The target was a RusA family crossover junction endodeoxyribonuclease from Lactobacillaceae. The site was a helix rich in lysine, with exposed nonpolar side chains along one face, together with a neighbouring strand and two loop residues.

Target sequence: MKLAFDIEPVQQARPRATRLGKSIRLYDPIDVKNFKLQLKYLAKAKRIKPFDDSIEVSLKFYRKVQASVSHVEHDRRVSGIHRPVVKPDVDNYVKATLDALNGIIWKDDAQIVTLHASKYYSDHPRIEMEVEVLK

Starting minibinder, 69 residues: QSEEELKERVVKLLIKKYEKYDGNGEIPDKVFMKIFYKVLEKAEKKPMNDQEIEKFADRKLREYYKKNQ

The predicted pose of the binder on its target:
């Protein structure tokens, strides 16, 4: 199954802490929280029956090109000649994305027995995902 | 404007309005999705700018809040 979400990828950032009565509660920064909410509801809007089996998941993260680069460098990045070699790290993109999608596309992240992840530049920021059953 | 771009716009605007009413998003997912589809249906019948979408979404959230208070 191939899916696309028209949303700019956001990395998992270090949670913030606040006091709730006698306990400490951890929470995401606002940009991470908003990304996870948007991705959750975009995924629910696709009306997918969650996968039950062992699955392979492939993720492609497309981030926008930095505004400060030349037109030539911009074209090289969009074409894929130059890939992102700056923060965010690809594993932090994965963490935020899987956290947002847990229980929606598949019942539990434990079902993911193989995971592929890549990051790219694009003028159309998005997350592309492919899910395959391994049975 | 593609269908997926419209969905993204509506999701973002609806989340913004949730913060206004509840601060931390305690409205159930089922209610969010119900309002989302009502807003989406309206916006598909007649092109709407962001302000018009926000106004319609705000009205639907007020109706929910009033009904469940």
């Amino acid at each position: 199954m191939k899916l696309a979400f028209d949303i700019e990828p956001v990395q998992q950032a270090r949670p913030r802490a606040t006091r709730l009565g006698k306990s400490i509660r951890l929470y995401d920064p606002i940009d991470v929280k908003n990304f996870k909410l948007q991705l959750k509801y975009l995924a629910k809007a696709k009306r997918i029956k969650p996968f039950d089996d062992s699955i392979e998941v492939s993720l492609k993260f497309y981030r926008k090109v930095q505004a400060s680069v030349s037109h030539v460098e911009h074209d090289r990045r969009v074409s894929g000649i130059h890939r992102p070699v700056v923060k965010p790290d690809v594993d932090n993109y994965v963490k935020a994305t899987l956290d947002a999608l847990n229980g929606i596309i598949w019942k539990d992240d434990a079902q993911i027995v193989t995971l592929h992840a890549s990051k790219y530049y694009s003028d159309h920021p998005r997350i592309e995902m492919e899910v395959e059953v391994l049975k | 404007q593609s269908e997926e771009e419209l969905k993204e716009r509506v999701v973002k605007l609806l989340i913004k309005k949730y913060e206004k009413y509840d601060g931390n998003g305690e409205i159930p997912d089922k209610v969010f999705m119900k309002i989302f589809y009502k807003v989406l249906e309206k916006a598909e019948k007649k092109p709407m700018n962001d302000q018009e979408i926000e106004k319609f979404a705000d009205r639907k959230l007020r109706e929910y809040y009033k009904k469940n208070q």

The structures and all statements about binding here come from computation, with no experiment behind them.

In the starting model, binder helix 1 set Val11, Lys12 and Ile15 against a patch formed by target Leu37, Gln38, Tyr41 and Leu42, while its Glu4 paired with target Lys46. Binder helix 2 used Asp29, Phe32, Met33, Phe36 and Tyr37 to cover the target from Lys40 to Arg47. Every substitution was made in the binder, on the best design so far.

Asp29Arg ranked far worse than the starting design. Asp29, on helix 2, had formed a salt bridge with target Lys40 and had both hydrogen-bonded to and rested against target Tyr41. With arginine, the binder could not be placed reliably. A positive charge facing a lysine probably turned attraction into repulsion.

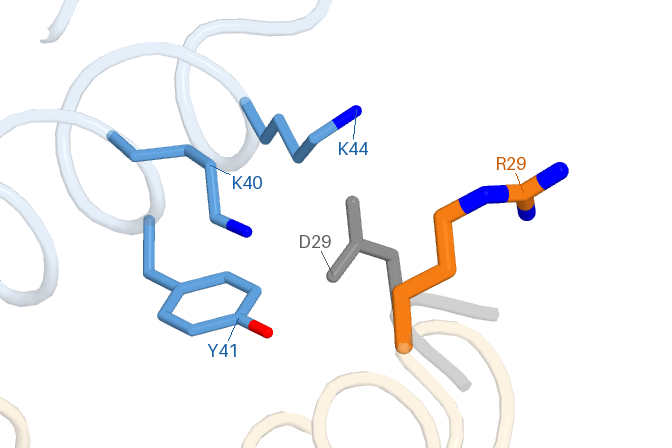
Asp29Arg overlaid on the earlier pose, with the old side chain in gray, the new one in orange and target Lys40, Tyr41 and Lys44 in blue. Dashes in these pictures mark polar contacts in a single prediction; the text follows the consensus of the predictions, so the two can differ.

Asp29Val had a strongly negative predicted effect. Valine is close to aspartate in size, but it can neither pair with target Lys40 nor hydrogen-bond to target Tyr41, and no dependable binding mode emerged. Losing those polar contacts seemed to be costly even without an opposing charge.

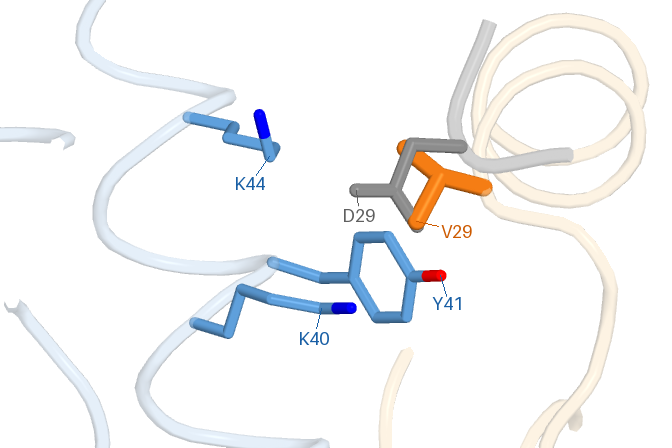
Asp29Val superimposed on the earlier pose, beside target Lys40, Tyr41 and Lys44.

With Val11Ala, predicted binding was greatly reduced. Val11, on helix 1, had nestled among target Gln38, Tyr41 and Leu42, and the alanine design had no well-defined position on the target. Removing two methyl groups likely left a gap in the middle of this nonpolar patch.

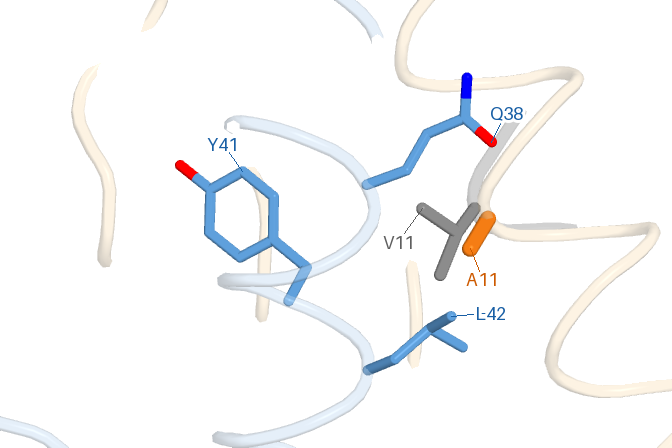
Val11Ala laid onto the earlier pose, with target Gln38, Tyr41 and Leu42.

Glu4Asp left predicted binding essentially unchanged. The shorter acid on helix 1 gave up the salt bridge to target Lys46 and only grazed that residue, while binder Glu8 gained a contact with target Asp6. Either the bridge mattered little or the new contact offset its loss. The starting design was kept.

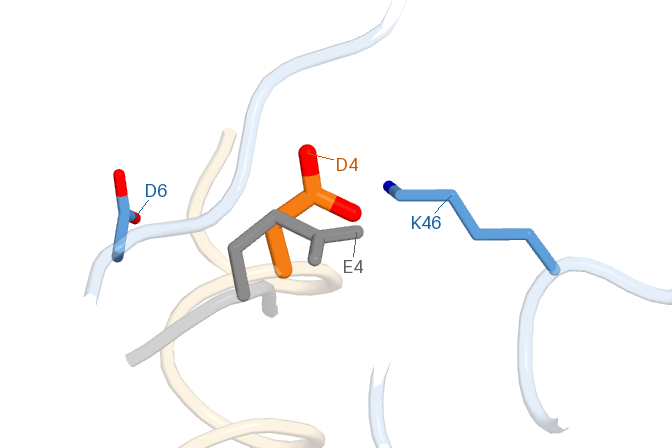
Glu4Asp with target Asp6 and Lys46.

Predicted affinity was much lower for Lys7Leu. Lys7, on helix 1, had only brushed target Leu42 and Ala45, yet with leucine the placement of the binder became uncertain. Such light contacts did not explain so large a loss.

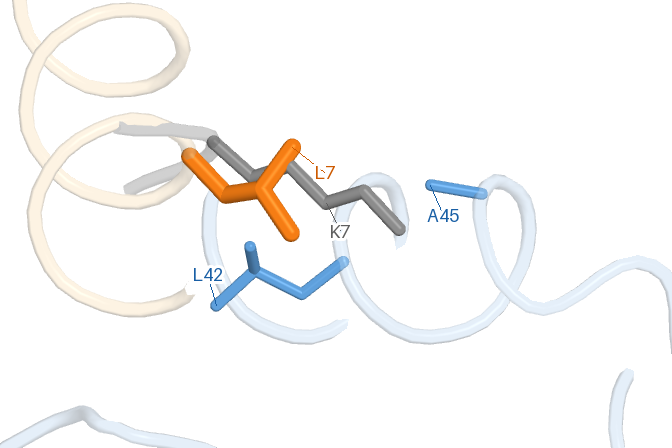
Lys7Leu overlaid on the earlier pose, near target Leu42 and Ala45.

Phe32Gln ranked worse than the best design so far. The phenylalanine on helix 2 had lain against target Tyr41, and the glutamine design gave no trustworthy model of the complex. A flexible polar amide was probably a poor cover for the tyrosine ring.

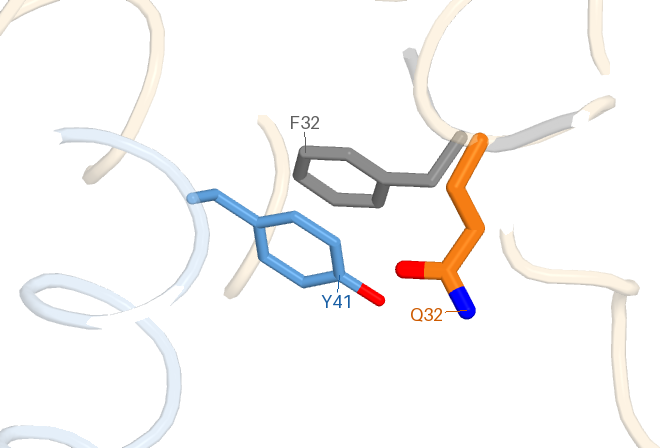
Phe32Gln superimposed on the earlier pose, with target Tyr41.

For Asp29Trp, the predicted effect was large and negative. A bulky, neutral indole replaced the carboxylate that had engaged target Lys40 and Tyr41, and the binder found no convincing position. The missing charge was a likely cause, perhaps compounded by crowding.

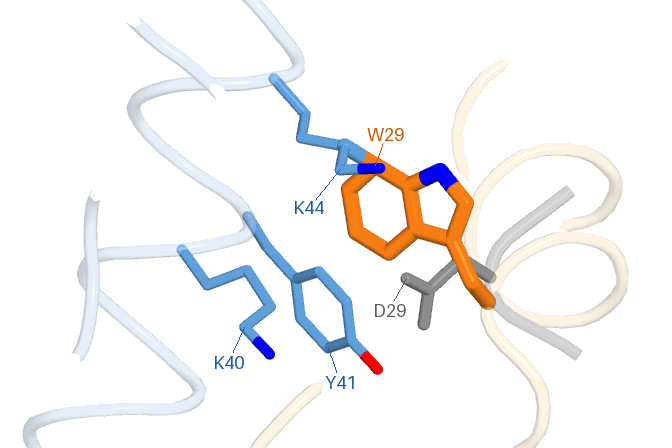
Asp29Trp with target Lys40, Tyr41 and Lys44.

Phe32His reduced predicted binding. Histidine kept an aromatic ring at the position that had met target Tyr41, but the complex was no longer modelled with confidence. Taken with the glutamine result, this suggested that nonpolar character counted for more here than having a ring.

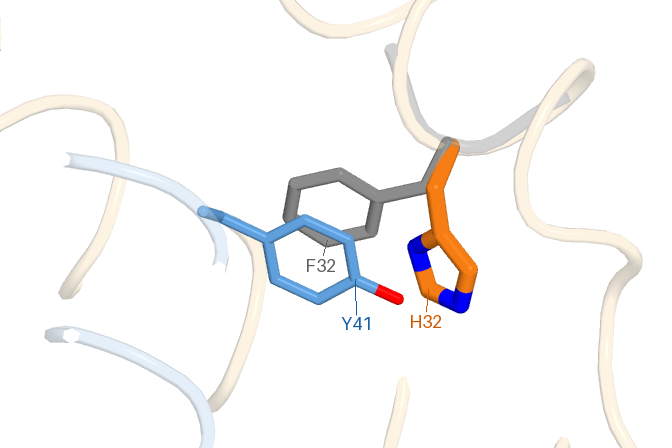
Phe32His laid onto the earlier pose, next to target Tyr41.

Glu5His ranked about level with the starting design and was not carried forward. Glu5, on helix 1, had made only a glancing contact with target Asp6. The histidine made no lasting contact with the target, and binder Glu8 settled against that aspartate. Position 5 appeared to be peripheral.

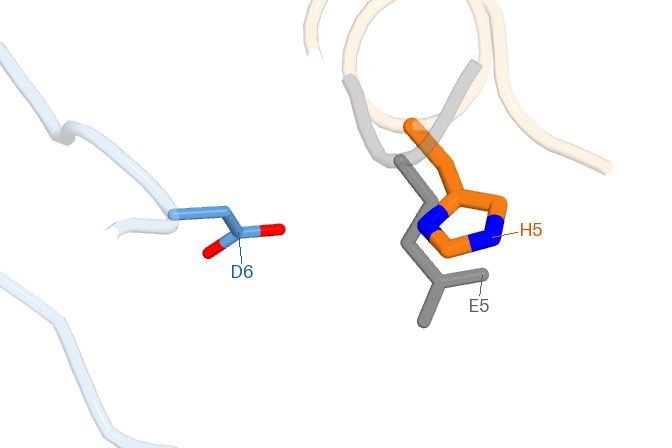
Glu5His with target Asp6.

Lys7Glu sharply lowered predicted affinity. Where lysine had skimmed target Leu42 and Ala45, glutamate left the binding mode unresolved, and again the contacts offered little explanation. Since both a nonpolar and an acidic replacement fared badly, the positive charge may have helped to stabilise the glutamate-rich start of helix 1.

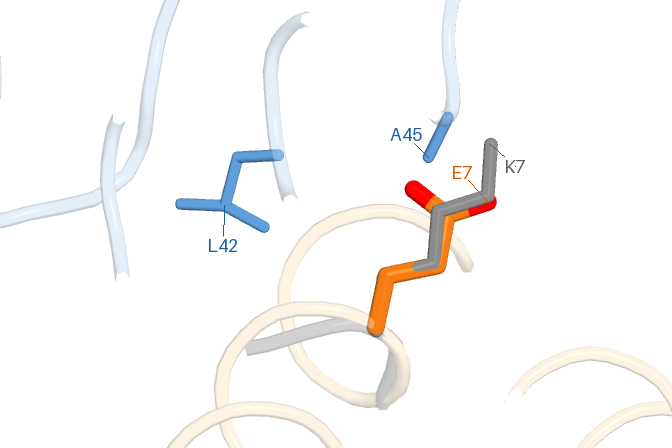
Lys7Glu overlaid on the earlier pose, with target Leu42 and Ala45.

The predicted effect of Glu4Leu was negative. Leucine could not form the salt bridge to target Lys46, and the binder's position became unreliable. Aspartate had been tolerated without that bridge, so an acidic or at least polar residue near the lysine seemed more important than the exact pairing.

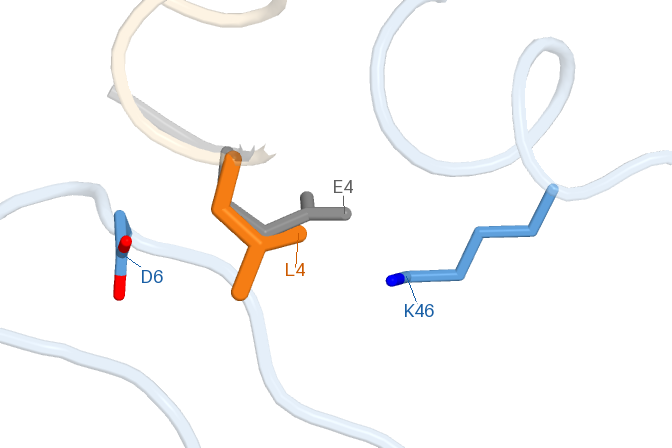
Glu4Leu with target Asp6 and Lys46.

Asp29Ser ranked worse, leaving the starting sequence as the best design so far. Serine had no charge to offer target Lys40, and no secure pose was found. The penalty was smaller than for arginine, valine or tryptophan, possibly because a small hydroxyl side chain suited the polar surroundings better.

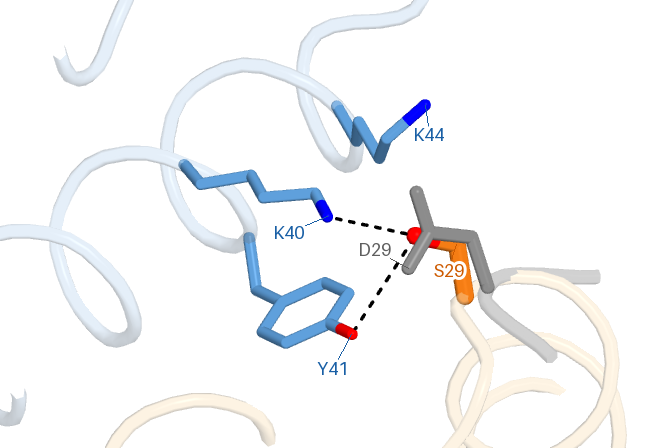
Asp29Ser with target Lys40, Tyr41 and Lys44.

Glu8Gln improved predicted binding and was carried forward. Glu8, on helix 1, had hovered at the edge of contact with target Asp6, Ile7 and Leu42. Glutamine hydrogen-bonded to the backbone of target Asp6 and pressed against both that residue and Leu42. The amide kept the same reach while adding a hydrogen-bond donor, and it probably also relieved repulsion from the target aspartate.

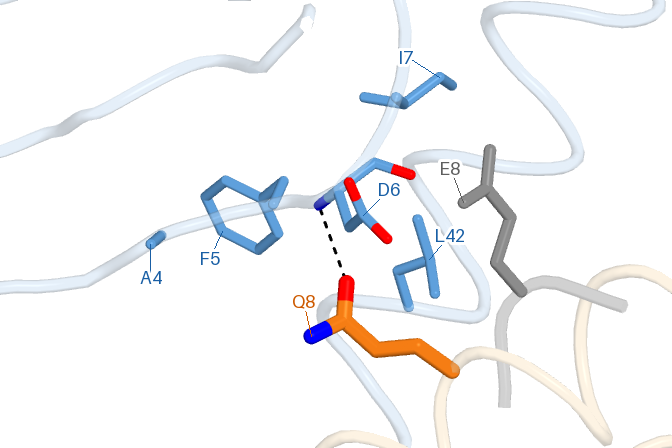
Glu8Gln with target Ala4, Phe5, Asp6, Ile7 and Leu42.

Adding Tyr37Asp made predicted affinity much higher, and this became the best design so far. The tyrosine on helix 2 had leaned on target Arg47 and hydrogen-bonded to it, whereas aspartate formed a salt bridge with it. A full negative charge plausibly suited this basic end of the site better than a phenol. Helix 1 gained contacts too: binder Gln8 added a hydrogen bond to the backbone of target Ala4, and binder Lys12 reached target Asp6.

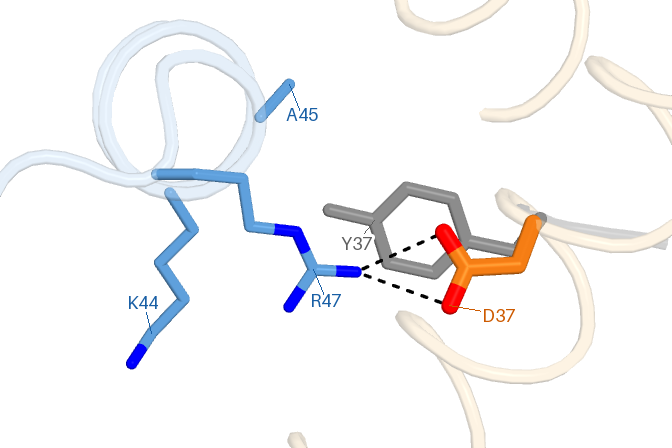
Tyr37Asp with target Lys44, Ala45 and Arg47.

On that background, Gln8Asn ranked far worse, so glutamine stayed. Asparagine still touched target Leu42, but the hydrogen bonds to the backbone of target Ala4 and Asp6 disappeared, as did the contact between binder Lys12 and target Asp6. One methylene shorter, the same amide apparently could not reach the target's main chain.

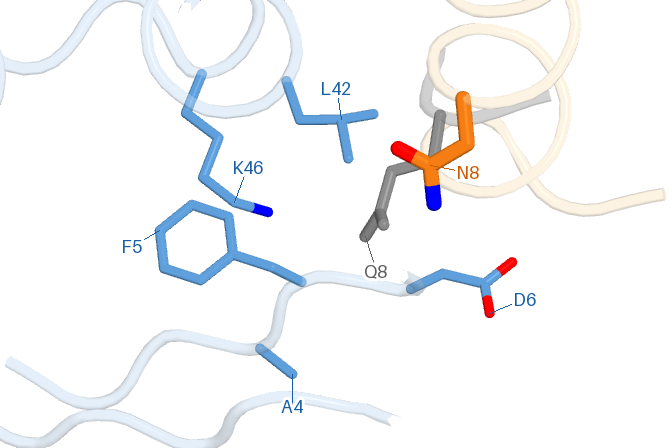
Gln8Asn with target Ala4, Phe5, Asp6, Leu42 and Lys46.

Phe32Val had a positive predicted effect and joined the two retained substitutions. Valine sat against target Tyr41 as phenylalanine had, while binder Asp29 stopped packing against that tyrosine but kept its hydrogen bond to it. The contacts alone did not account for the gain. A compact hydrophobic side chain may have fitted the ring more easily, without the polarity of glutamine or histidine.

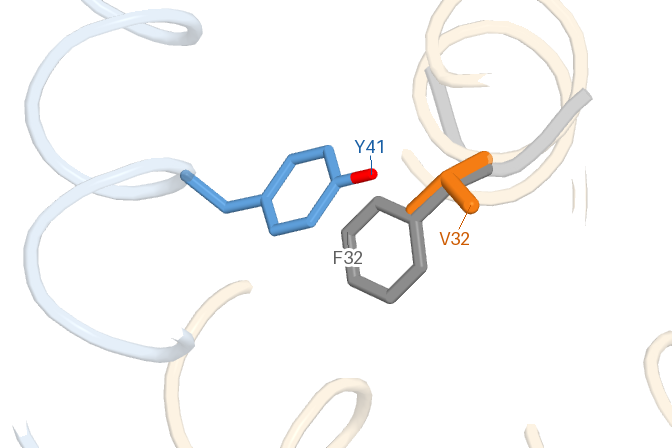
Phe32Val with target Tyr41.

With Gln8Ile, predicted binding fell far below that of the best design so far. Isoleucine retained the contact with target Leu42, but lost the packing against target Asp6 and the hydrogen bonds to the target backbone, and the binder adopted a different pose. Those directional bonds had probably helped to fix helix 1 in place.

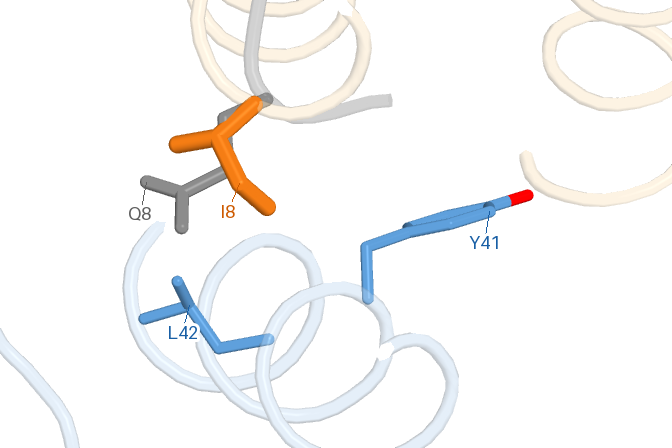
Gln8Ile, with the previous binder laid onto the new pose, beside target Tyr41 and Leu42.

The best design overall was Glu8Gln/Phe32Val/Tyr37Asp. It ranked far better than the starting design, and its interface was predicted with confidence.

Final sequence: QSEEELKQRVVKLLIKKYEKYDGNGEIPDKVVMKIFDKVLEKAEKKPMNDQEIEKFADRKLREYYKKNQ

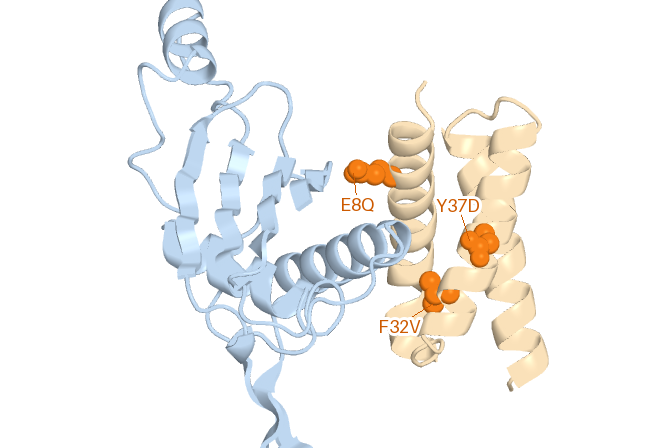
The whole final complex, with the target in pale blue, the binder in pale orange and the side chains of Glu8Gln/Phe32Val/Tyr37Asp as orange spheres.

The predictions favored a binder that covered the nonpolar face of the target helix and met the surrounding positive charges with acids. In the final model, binder Val11, Ile15, Val32 and Met33 gathered around target Tyr41, with binder Tyr18 on target Leu37 and binder Phe36 on target Ala45. Of these, only positions 11 and 32 were varied: the first needed more bulk than alanine, and the second did best with a compact hydrophobic residue. Binder Asp29 paired with target Lys40 and Lys44, and binder Asp37 with target Arg47. Binder Glu4 and the untested Asp22 added salt bridges to target Lys46 and Lys33, respectively. Position 8 favored glutamine, whose neutral amide could reach the backbone of target Ala4 and Asp6.

The changes to avoid, by the same predictions, were removing the acid at binder position 29, shrinking Val11, putting a polar residue at 32 or leucine at 4, and making position 8 shorter, acidic or purely nonpolar. Binder Lys7 was also best kept, although it made little contact with the target.